Scientist: The target is the secretion system C-terminal sorting domain-containing protein from a Flavobacteriales bacterium, possibly just one domain of it: MIIQPTMLNTSSAIEIQIQENSGTMVIKYNPQTDRTIYDLCDLNGRVIQTGPIHQEETVLDISSLSARKYVMLIVDGDRVISQRVTLAA

The starting binder is a nanobody of 124 residues: QVQLQESGGGLVQAGGSLRLSCATSTHISSFYGVAWFRQAPGKEREFVAVLWLDDGSTDYANSVKNRFTISRDNAKNTVYLQMNSLKPEDTAVYYCAALWIVLRSVRERYYANWGQGTQVTVSS

In silico complex, binder last:
């Protein structure tokens, strides 16, 4: 299943794919700086997972995450991009 | 692009007051939040106050609560920080910053637009 972006807060393209069978999430984002990170947050802004983005595809283990809504944030220098992510039950 | 410009800094005696202004190049309602941060020499930049534009609510750092008030004037596209009962510990460069993402956060890395800063010096 591919979850399409539901909302973009900036002009940058980001794509998030959920791989249900493997419990992984793939972030498709081409970093413009060497200090780019992702923050996967709950809806209250608490950071659940964070990590670097070094290349166009970043793979996250989400097998331990609850079926609920999250916000994915990409921080790439001065650029901040957000997208809602829903993990289905 | 969107620009923020602070003004109103200066030298003031302890116990005094200053009002900082943050003029924005776009309508304030375009942002989800507008916040003030400050950085004293040799210290990390720290959160001071935020105005949430969806409902007009505010949050403050404990160190400034009840002394500082954040407000806005939509007609002037300006956010203010009224600083009362100033202490030498309030001496810092004060920055305004804008949050676009729909997530209430005071983490500075989520603020995409920043002003140049304005110096506030509180002498005893």
């Amino acid at each position: 299943m591919i979850i399409q972006p539901t909302m973009l807060n900036t002009s940058s393209a980001i794509e998030i794919q959920i791989q249900e069978n493997s419990g992984t999430m793939v972030i498709k984002y081409n970093p413009q700086t060497d200090r780019t990170i992702y923050d996967l947050c709950d809806l209250n802004g608490r950071v659940i997972q964070t990590g670097p983005i070094h290349q166009e595809e970043t793979v996250l283990d989400i097998s331990s995450l609850s079926a609920r809504k999250y916000v994915m944030l990409i921080v790439d220098g001065d650029r901040v991009i957000s997208q809602r992510v829903t993990l289905a039950a | 692009q969107v620009q923020l410009q602070e003004s109103g800094g200066g030298l003031v005696q302890a116990g005094g007051s200053l009002r900082l202004s943050c003029a924005t190049s776009t309508h304030i309602s375009s942002f989800y939040g507008v916040a003030w941060f400050r950085q004293a020499p040799g210290k990390e930049r720290e959160f001071v106050a935020v105005l949430w534009l969806d409902d007009g609510s505010t949050d403050y750092a404990n160190s400034v609560k009840n002394r500082f008030t954040i407000s806005r004037d939509n007609a002037k596209n300006t956010v203010y920080l009224q600083m009362n009962s100033l202490k030498p510990e309030d001496t810092a460069v004060y920055y305004c910053a804008a949050l676009w993402i729909v997530l209430r956060s005071v983490r500075e890395r989520y603020y995409a637009n920043w002003g140049q800063g304005t110096q506030v010096t509180v002498s005893s």

Where do they meet?

Colleague: The nanobody's CDR3 loop lies across several target strands and an adjoining loop. Numbering runs sequentially along each chain, without an antibody scheme. Binder I101 rests on target L73, V80 and S82, binder L103 on target C41, L43 and G45, and binder R107 on target V47.

Target D39 has two partners. Binder R109 forms a salt bridge with it while touching target I37 and V75, and binder Y110 hydrogen-bonds to it while lying against target L73 and V75. All structures and effects here come from computed predictions, not measurements.

Scientist: Is R109E in the binder a gain-of-affinity substitution?

Colleague: No, predicted affinity falls sharply. Arginine pairs with target D39, whereas glutamate would bring a second negative charge to that spot. Repulsion is a plausible cause, though the mutant has no reliable pose to inspect.

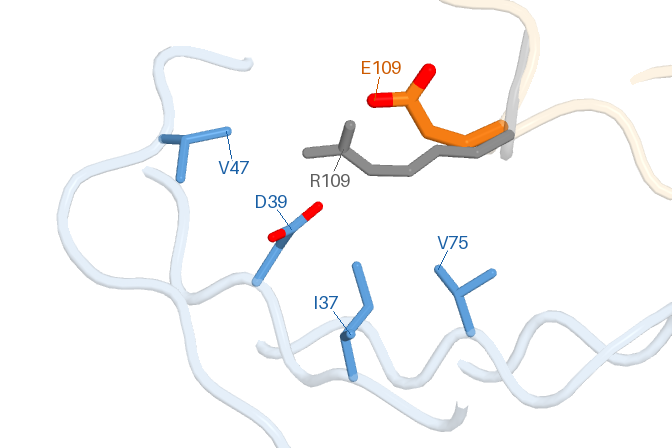
R109E laid onto the earlier design's pose, with the old side chain gray, the new one orange, and target I37, D39, V47 and V75 blue. Only one of the repeated predictions is pictured each time, with dashes for its possible hydrogen bonds; the text counts only contacts that most of the models share.

Scientist: Should I expect Y110A to leave binding intact, or change it?

Colleague: Expect a change, much for the worse. Alanine has neither the hydroxyl to bond with target D39 nor the ring to cover target L73 and V75. Its placement is uncertain, but it presumably gives up both roles.

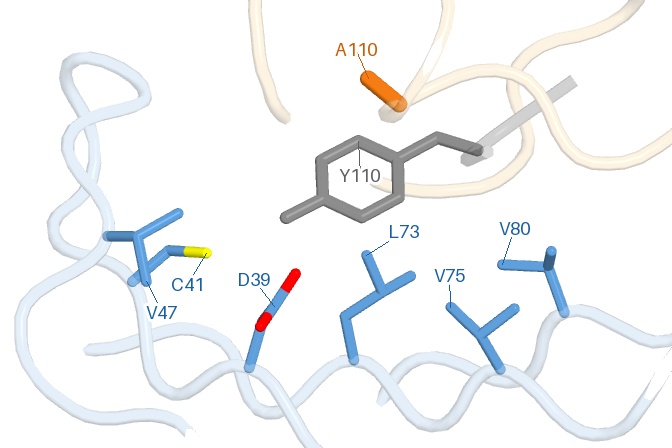
Y110A with target D39, L73 and V75.

Scientist: Does binding survive L103M intact?

Colleague: No, it is predicted to weaken. Leucine sits against target C41, L43 and G45, where a strand runs into a loop. Methionine is also hydrophobic, but longer and more flexible. No dependable pose emerges, so I can only infer that shape matters here.

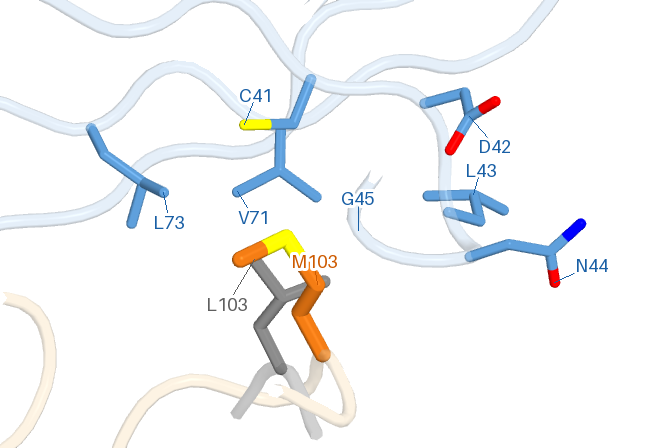
L103M with target C41, L43 and G45.

Scientist: Does Y110M gain affinity?

Colleague: No, computed affinity drops a long way. Methionine could in principle cover target L73 and V75, but it cannot donate tyrosine's hydrogen bond to target D39. The complex is unresolved, yet hydrophobic bulk alone seems insufficient.

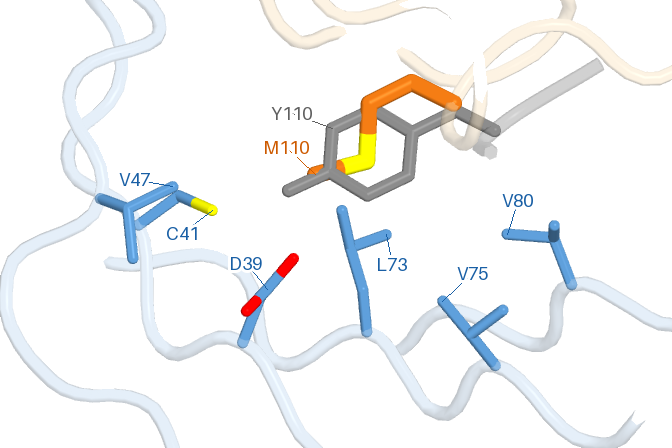
Y110M with target D39, L73 and V75.

Scientist: Would R109I leave binding as it is, or change it?

Colleague: Change it, for the worse, in the prediction. Isoleucine might suit target I37 and V75, which the arginine touches, but it offers target D39 nothing. The missing salt bridge is a likely cost, although the new contacts cannot be trusted.

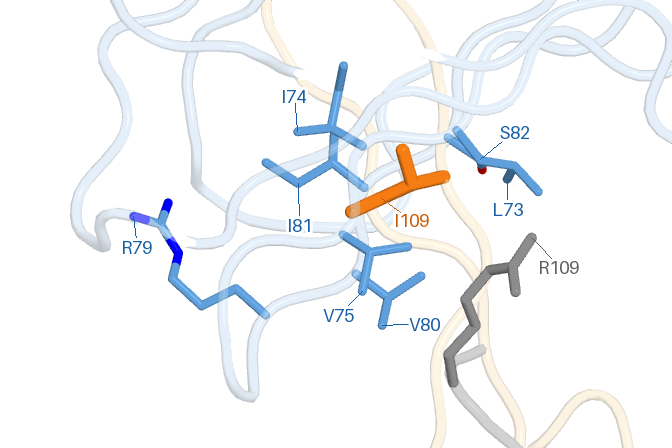
R109I laid onto the earlier design's pose, with target L73, V75, V80 and S82.

Scientist: Does binding hold up under I101M?

Colleague: No, modelled binding weakens greatly. Isoleucine lays a compact, branched side chain on target L73, V80 and S82. A flexible methionine may fit that strand surface less well, though the mutant cannot be placed with confidence.

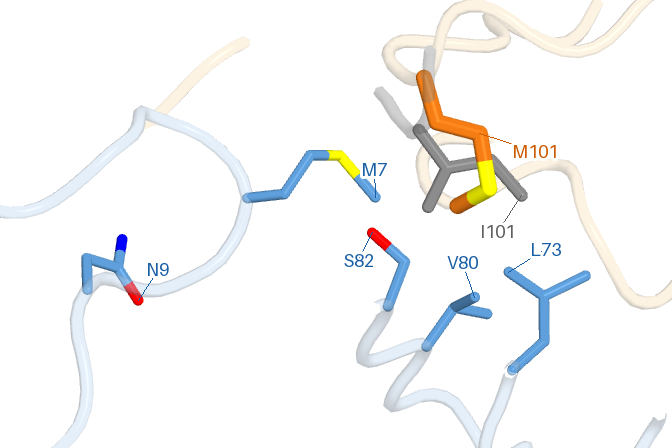
I101M with target L73, V80 and S82.

Scientist: Is L103V a gain-of-affinity substitution?

Colleague: No, it greatly reduces predicted affinity. Valine is one carbon shorter and branches next to the backbone, so it may fail to span target C41, L43 and G45 as leucine does. There is no firm pose to confirm that.

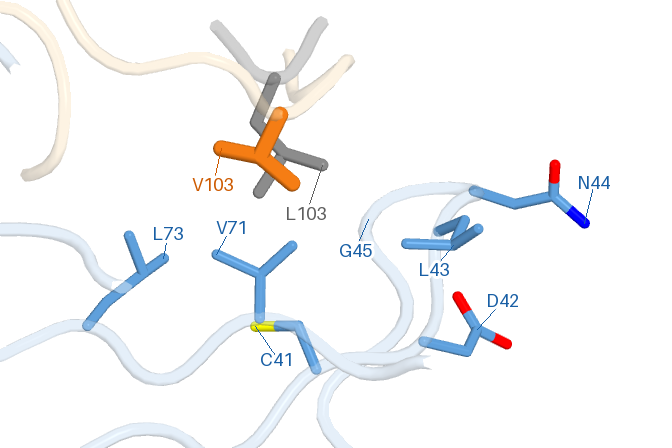
L103V with target C41, L43 and G45.

Scientist: Should I expect R107Q to preserve binding, or change it?

Colleague: Expect it to become much weaker. Arginine leans on target V47, and glutamine is shorter and uncharged, with less hydrocarbon to offer a valine. Still, that contact hardly explains so large a loss, and the mutant's geometry is uncertain.

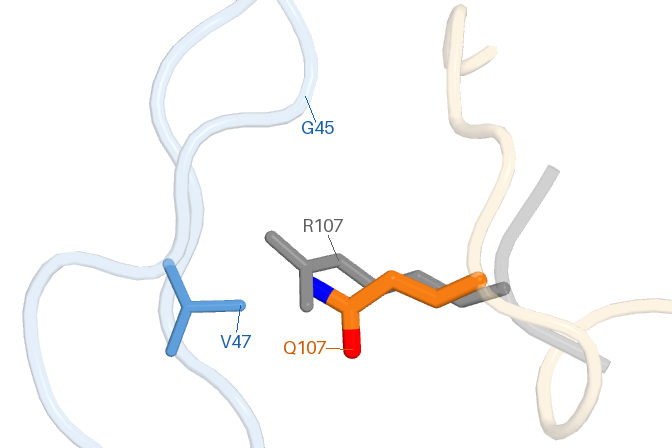
R107Q with target G45 and V47.

Scientist: Does binding survive S105G intact?

Colleague: No, it weakens severely in the prediction. This CDR3 serine has no consistent target contact and the mutant has no clear pose, so contacts give no explanation. Glycine allows more backbone freedom and might loosen the binding loop.

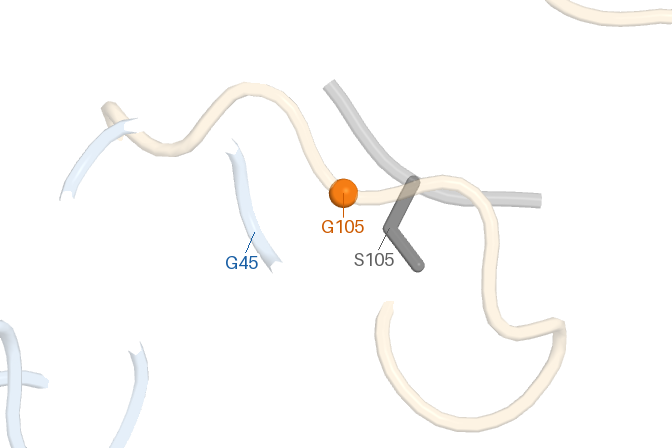
S105G with target G45.

Scientist: Does L103T raise affinity?

Colleague: No, computed affinity is far lower. Threonine has valine's short, branched shape and adds a hydroxyl where leucine offers hydrocarbon to target C41, L43 and G45. Its placement is unreliable, but insufficient reach is again a reasonable guess.

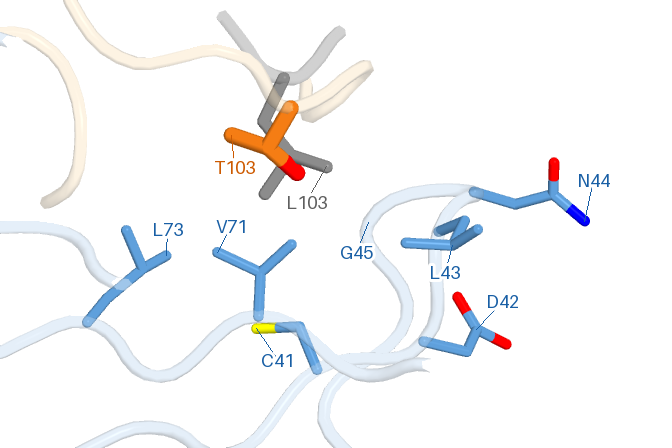
L103T with target C41, L43 and G45.

Scientist: Would R104S leave binding intact, or change it?

Colleague: It is predicted to change it, much for the worse. This CDR3 arginine only grazes target N44, and the serine mutant yields no trustworthy arrangement. The contacts don't account for the loss, which warns against assuming that a lightly engaged residue is free to change.

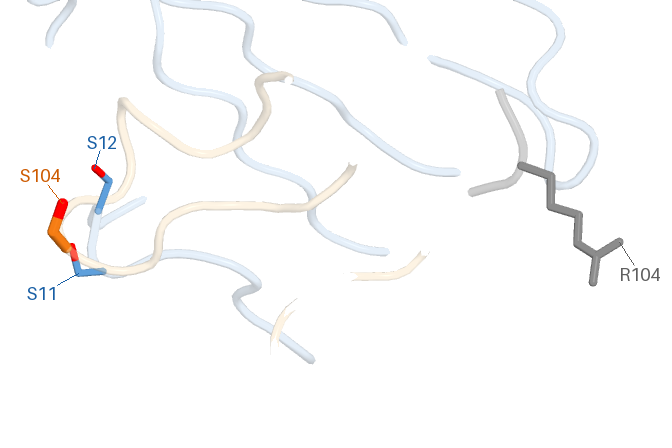
R104S laid onto the earlier design's pose, with target S11 and S12.

Scientist: Does binding survive Y110H intact?

Colleague: Yes, and it is predicted to improve. Histidine keeps the hydrogen bond to target D39 and the contact with target L73, while giving up tyrosine's packing against D39 and V75. Meanwhile, binder L103 gains contacts with target V71 and L73.

Unlike alanine or methionine, histidine retains both a ring and a hydrogen-bond donor, and its smaller ring may let the loop settle more snugly than tyrosine's does. This mutant replaces the starting sequence as the best design so far, and Y110H carries forward.

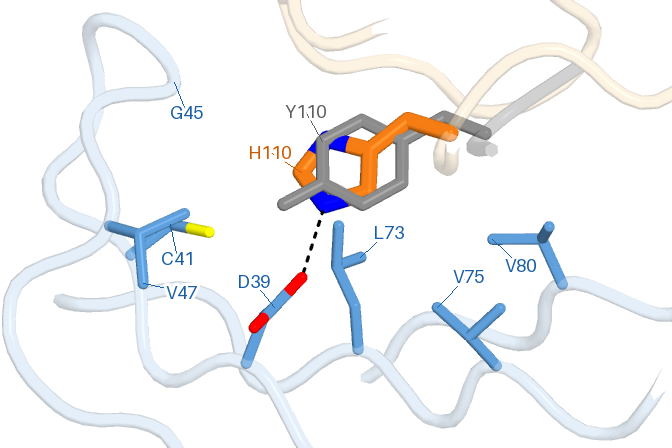
Y110H with target D39, L73 and V75.

Scientist: On that background, is R109N a gain-of-affinity substitution?

Colleague: No, it reduces modelled affinity. Here arginine touches target I37 and forms the salt bridge with target D39. Asparagine hydrogen-bonds to D39 but loses the charge pairing and the I37 contact. As with glutamate and isoleucine, the result suggests that a long, positive side chain suits this position.

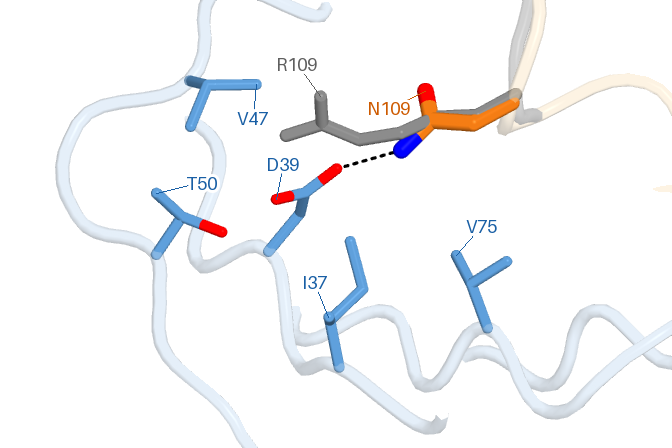
R109N with target I37, D39 and V75.

Scientist: With binder H110 in place, should I expect I101M to leave binding intact, or change it?

Colleague: Expect a change for the worse. Methionine keeps target S82 but trades target L73 and V80 for V71 and Q83, and the nanobody shifts. Binder R104 gains a backbone-to-backbone hydrogen bond with target L43 and packing against target N44, and binder R109 picks up target V75. Binder L103, however, loses target C41. The new contacts apparently don't compensate for the fit that isoleucine supports.

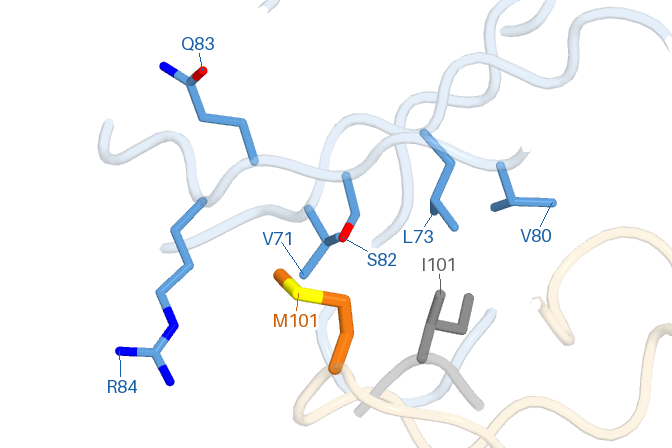
I101M with target V71, L73, V80, S82 and Q83.

Scientist: Does binding withstand L103V alongside Y110H?

Colleague: No, predicted binding weakens. Leucine now reaches from target C41, L43 and G45 across to target V71 and L73. The valine mutant has no convincing pose, but its loss on both backgrounds fits the idea that it is too short.

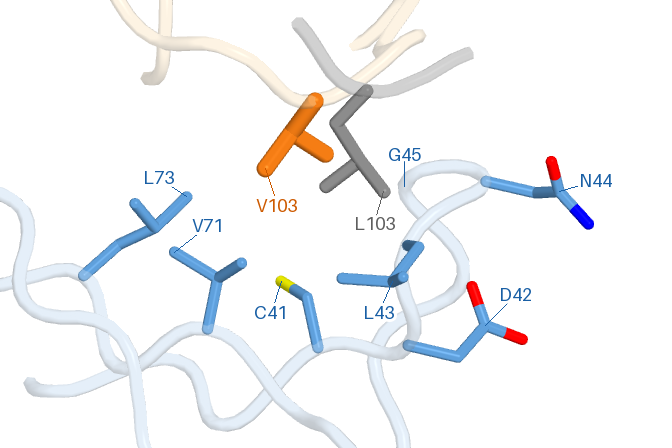
L103V with target C41, L43, G45, V71 and L73.

Scientist: Is S105T a gain-of-affinity substitution?

Colleague: Yes, predicted affinity improves. Serine and threonine both only brush target G45, so the contacts don't explain the gain. Threonine's branching may restrain the loop, which would also fit the loss with flexible glycine. The best design so far is now S105T/Y110H.

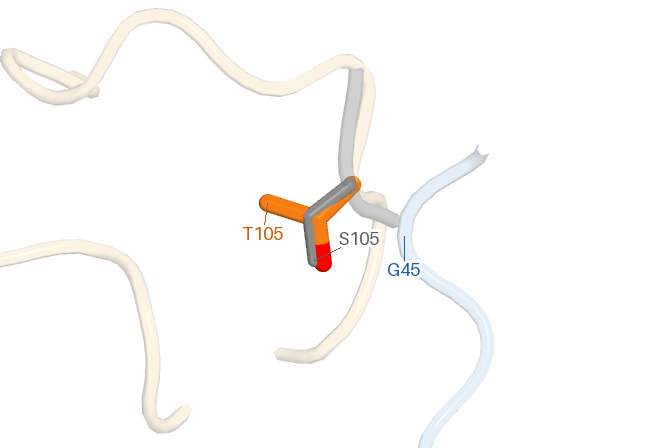
S105T with target G45.

Scientist: Would adding L103F leave binding intact, or change it?

Colleague: Change it, with a large predicted loss. Phenylalanine still meets target C41, G45, V71 and L73, but no longer target L43. That seems a small difference for such a drop, so the broad, rigid ring may also fit awkwardly. Together with methionine, valine and threonine, it points to a preference for leucine's particular size and shape.

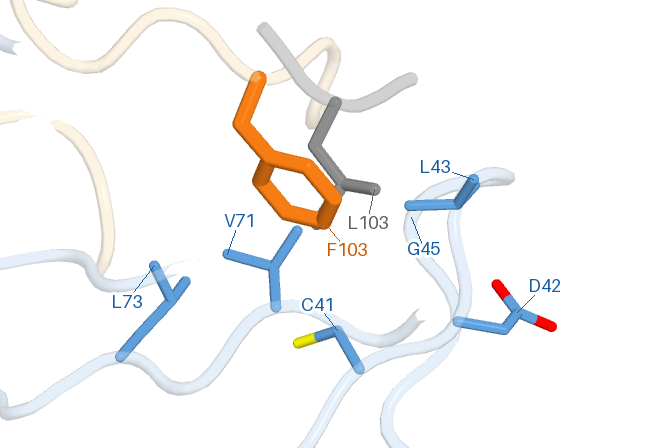
L103F with target C41, L43, G45, V71 and L73.

Scientist: Does binding survive R107I intact?

Colleague: Yes, and modelled binding improves. Arginine rests against target V47, while isoleucine only skims target G45 and V47, so added contact is not the explanation. A branched, nonpolar residue may favor a useful loop shape that glutamine does not, though that is conjecture. R107I joins the best design so far.

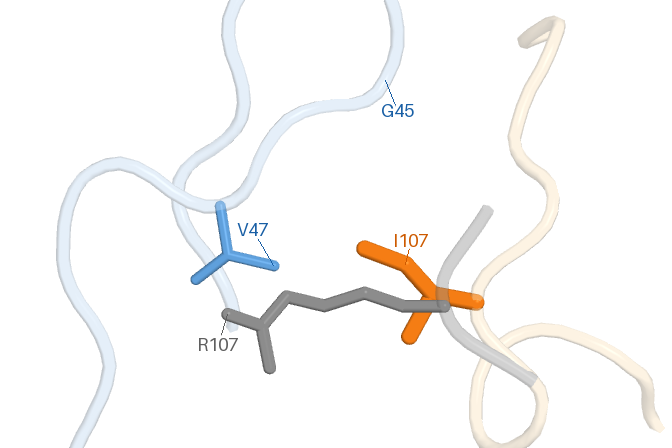
R107I with target G45 and V47.

Scientist: Which design comes out best overall?

Colleague: S105T/R107I/Y110H, which has a confidently modelled interface and is predicted to bind far better than the start. Its sequence is: QVQLQESGGGLVQAGGSLRLSCATSTHISSFYGVAWFRQAPGKEREFVAVLWLDDGSTDYANSVKNRFTISRDNAKNTVYLQMNSLKPEDTAVYYCAALWIVLRTVIERHYANWGQGTQVTVSS

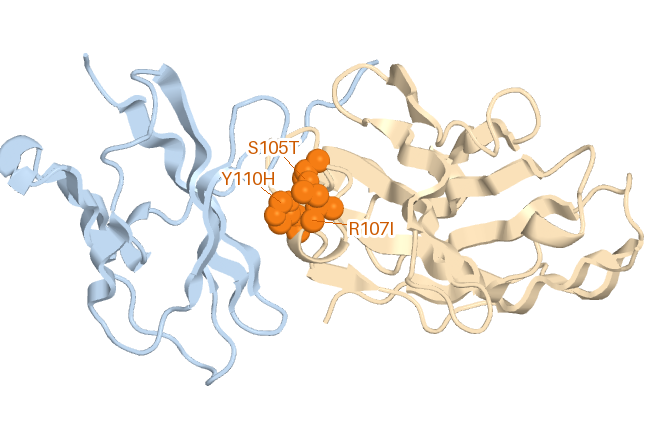
The whole final complex, with the target pale blue, the binder pale orange, and the S105T, R107I and Y110H side chains as orange spheres.

Scientist: So what does this target want from a binder?

Colleague: The predictions favor an interface carried by binder positions 101, 103, 109 and 110. They prefer isoleucine at 101, against target L73, V80 and S82, and leucine at 103, spanning target C41, L43, G45, V71 and L73. At target D39 they favor two partners: arginine at 109 for the salt bridge, and a hydrogen-bonding ring at 110 that also meets target L73, with histidine ahead of tyrosine. Among the binder's lightly touching positions, they favor keeping R104 and using threonine at 105 and isoleucine at 107, for reasons the contacts leave open.

They argue against methionine at 101, shorter, longer or aromatic replacements at 103, removing or reversing the charge at 109, and losing the ring and its donor at 110. Serine at 104, glycine at 105 and glutamine at 107 also fare poorly. Overall, the predictions favor closely fitted hydrophobic side chains beside a well-partnered target D39.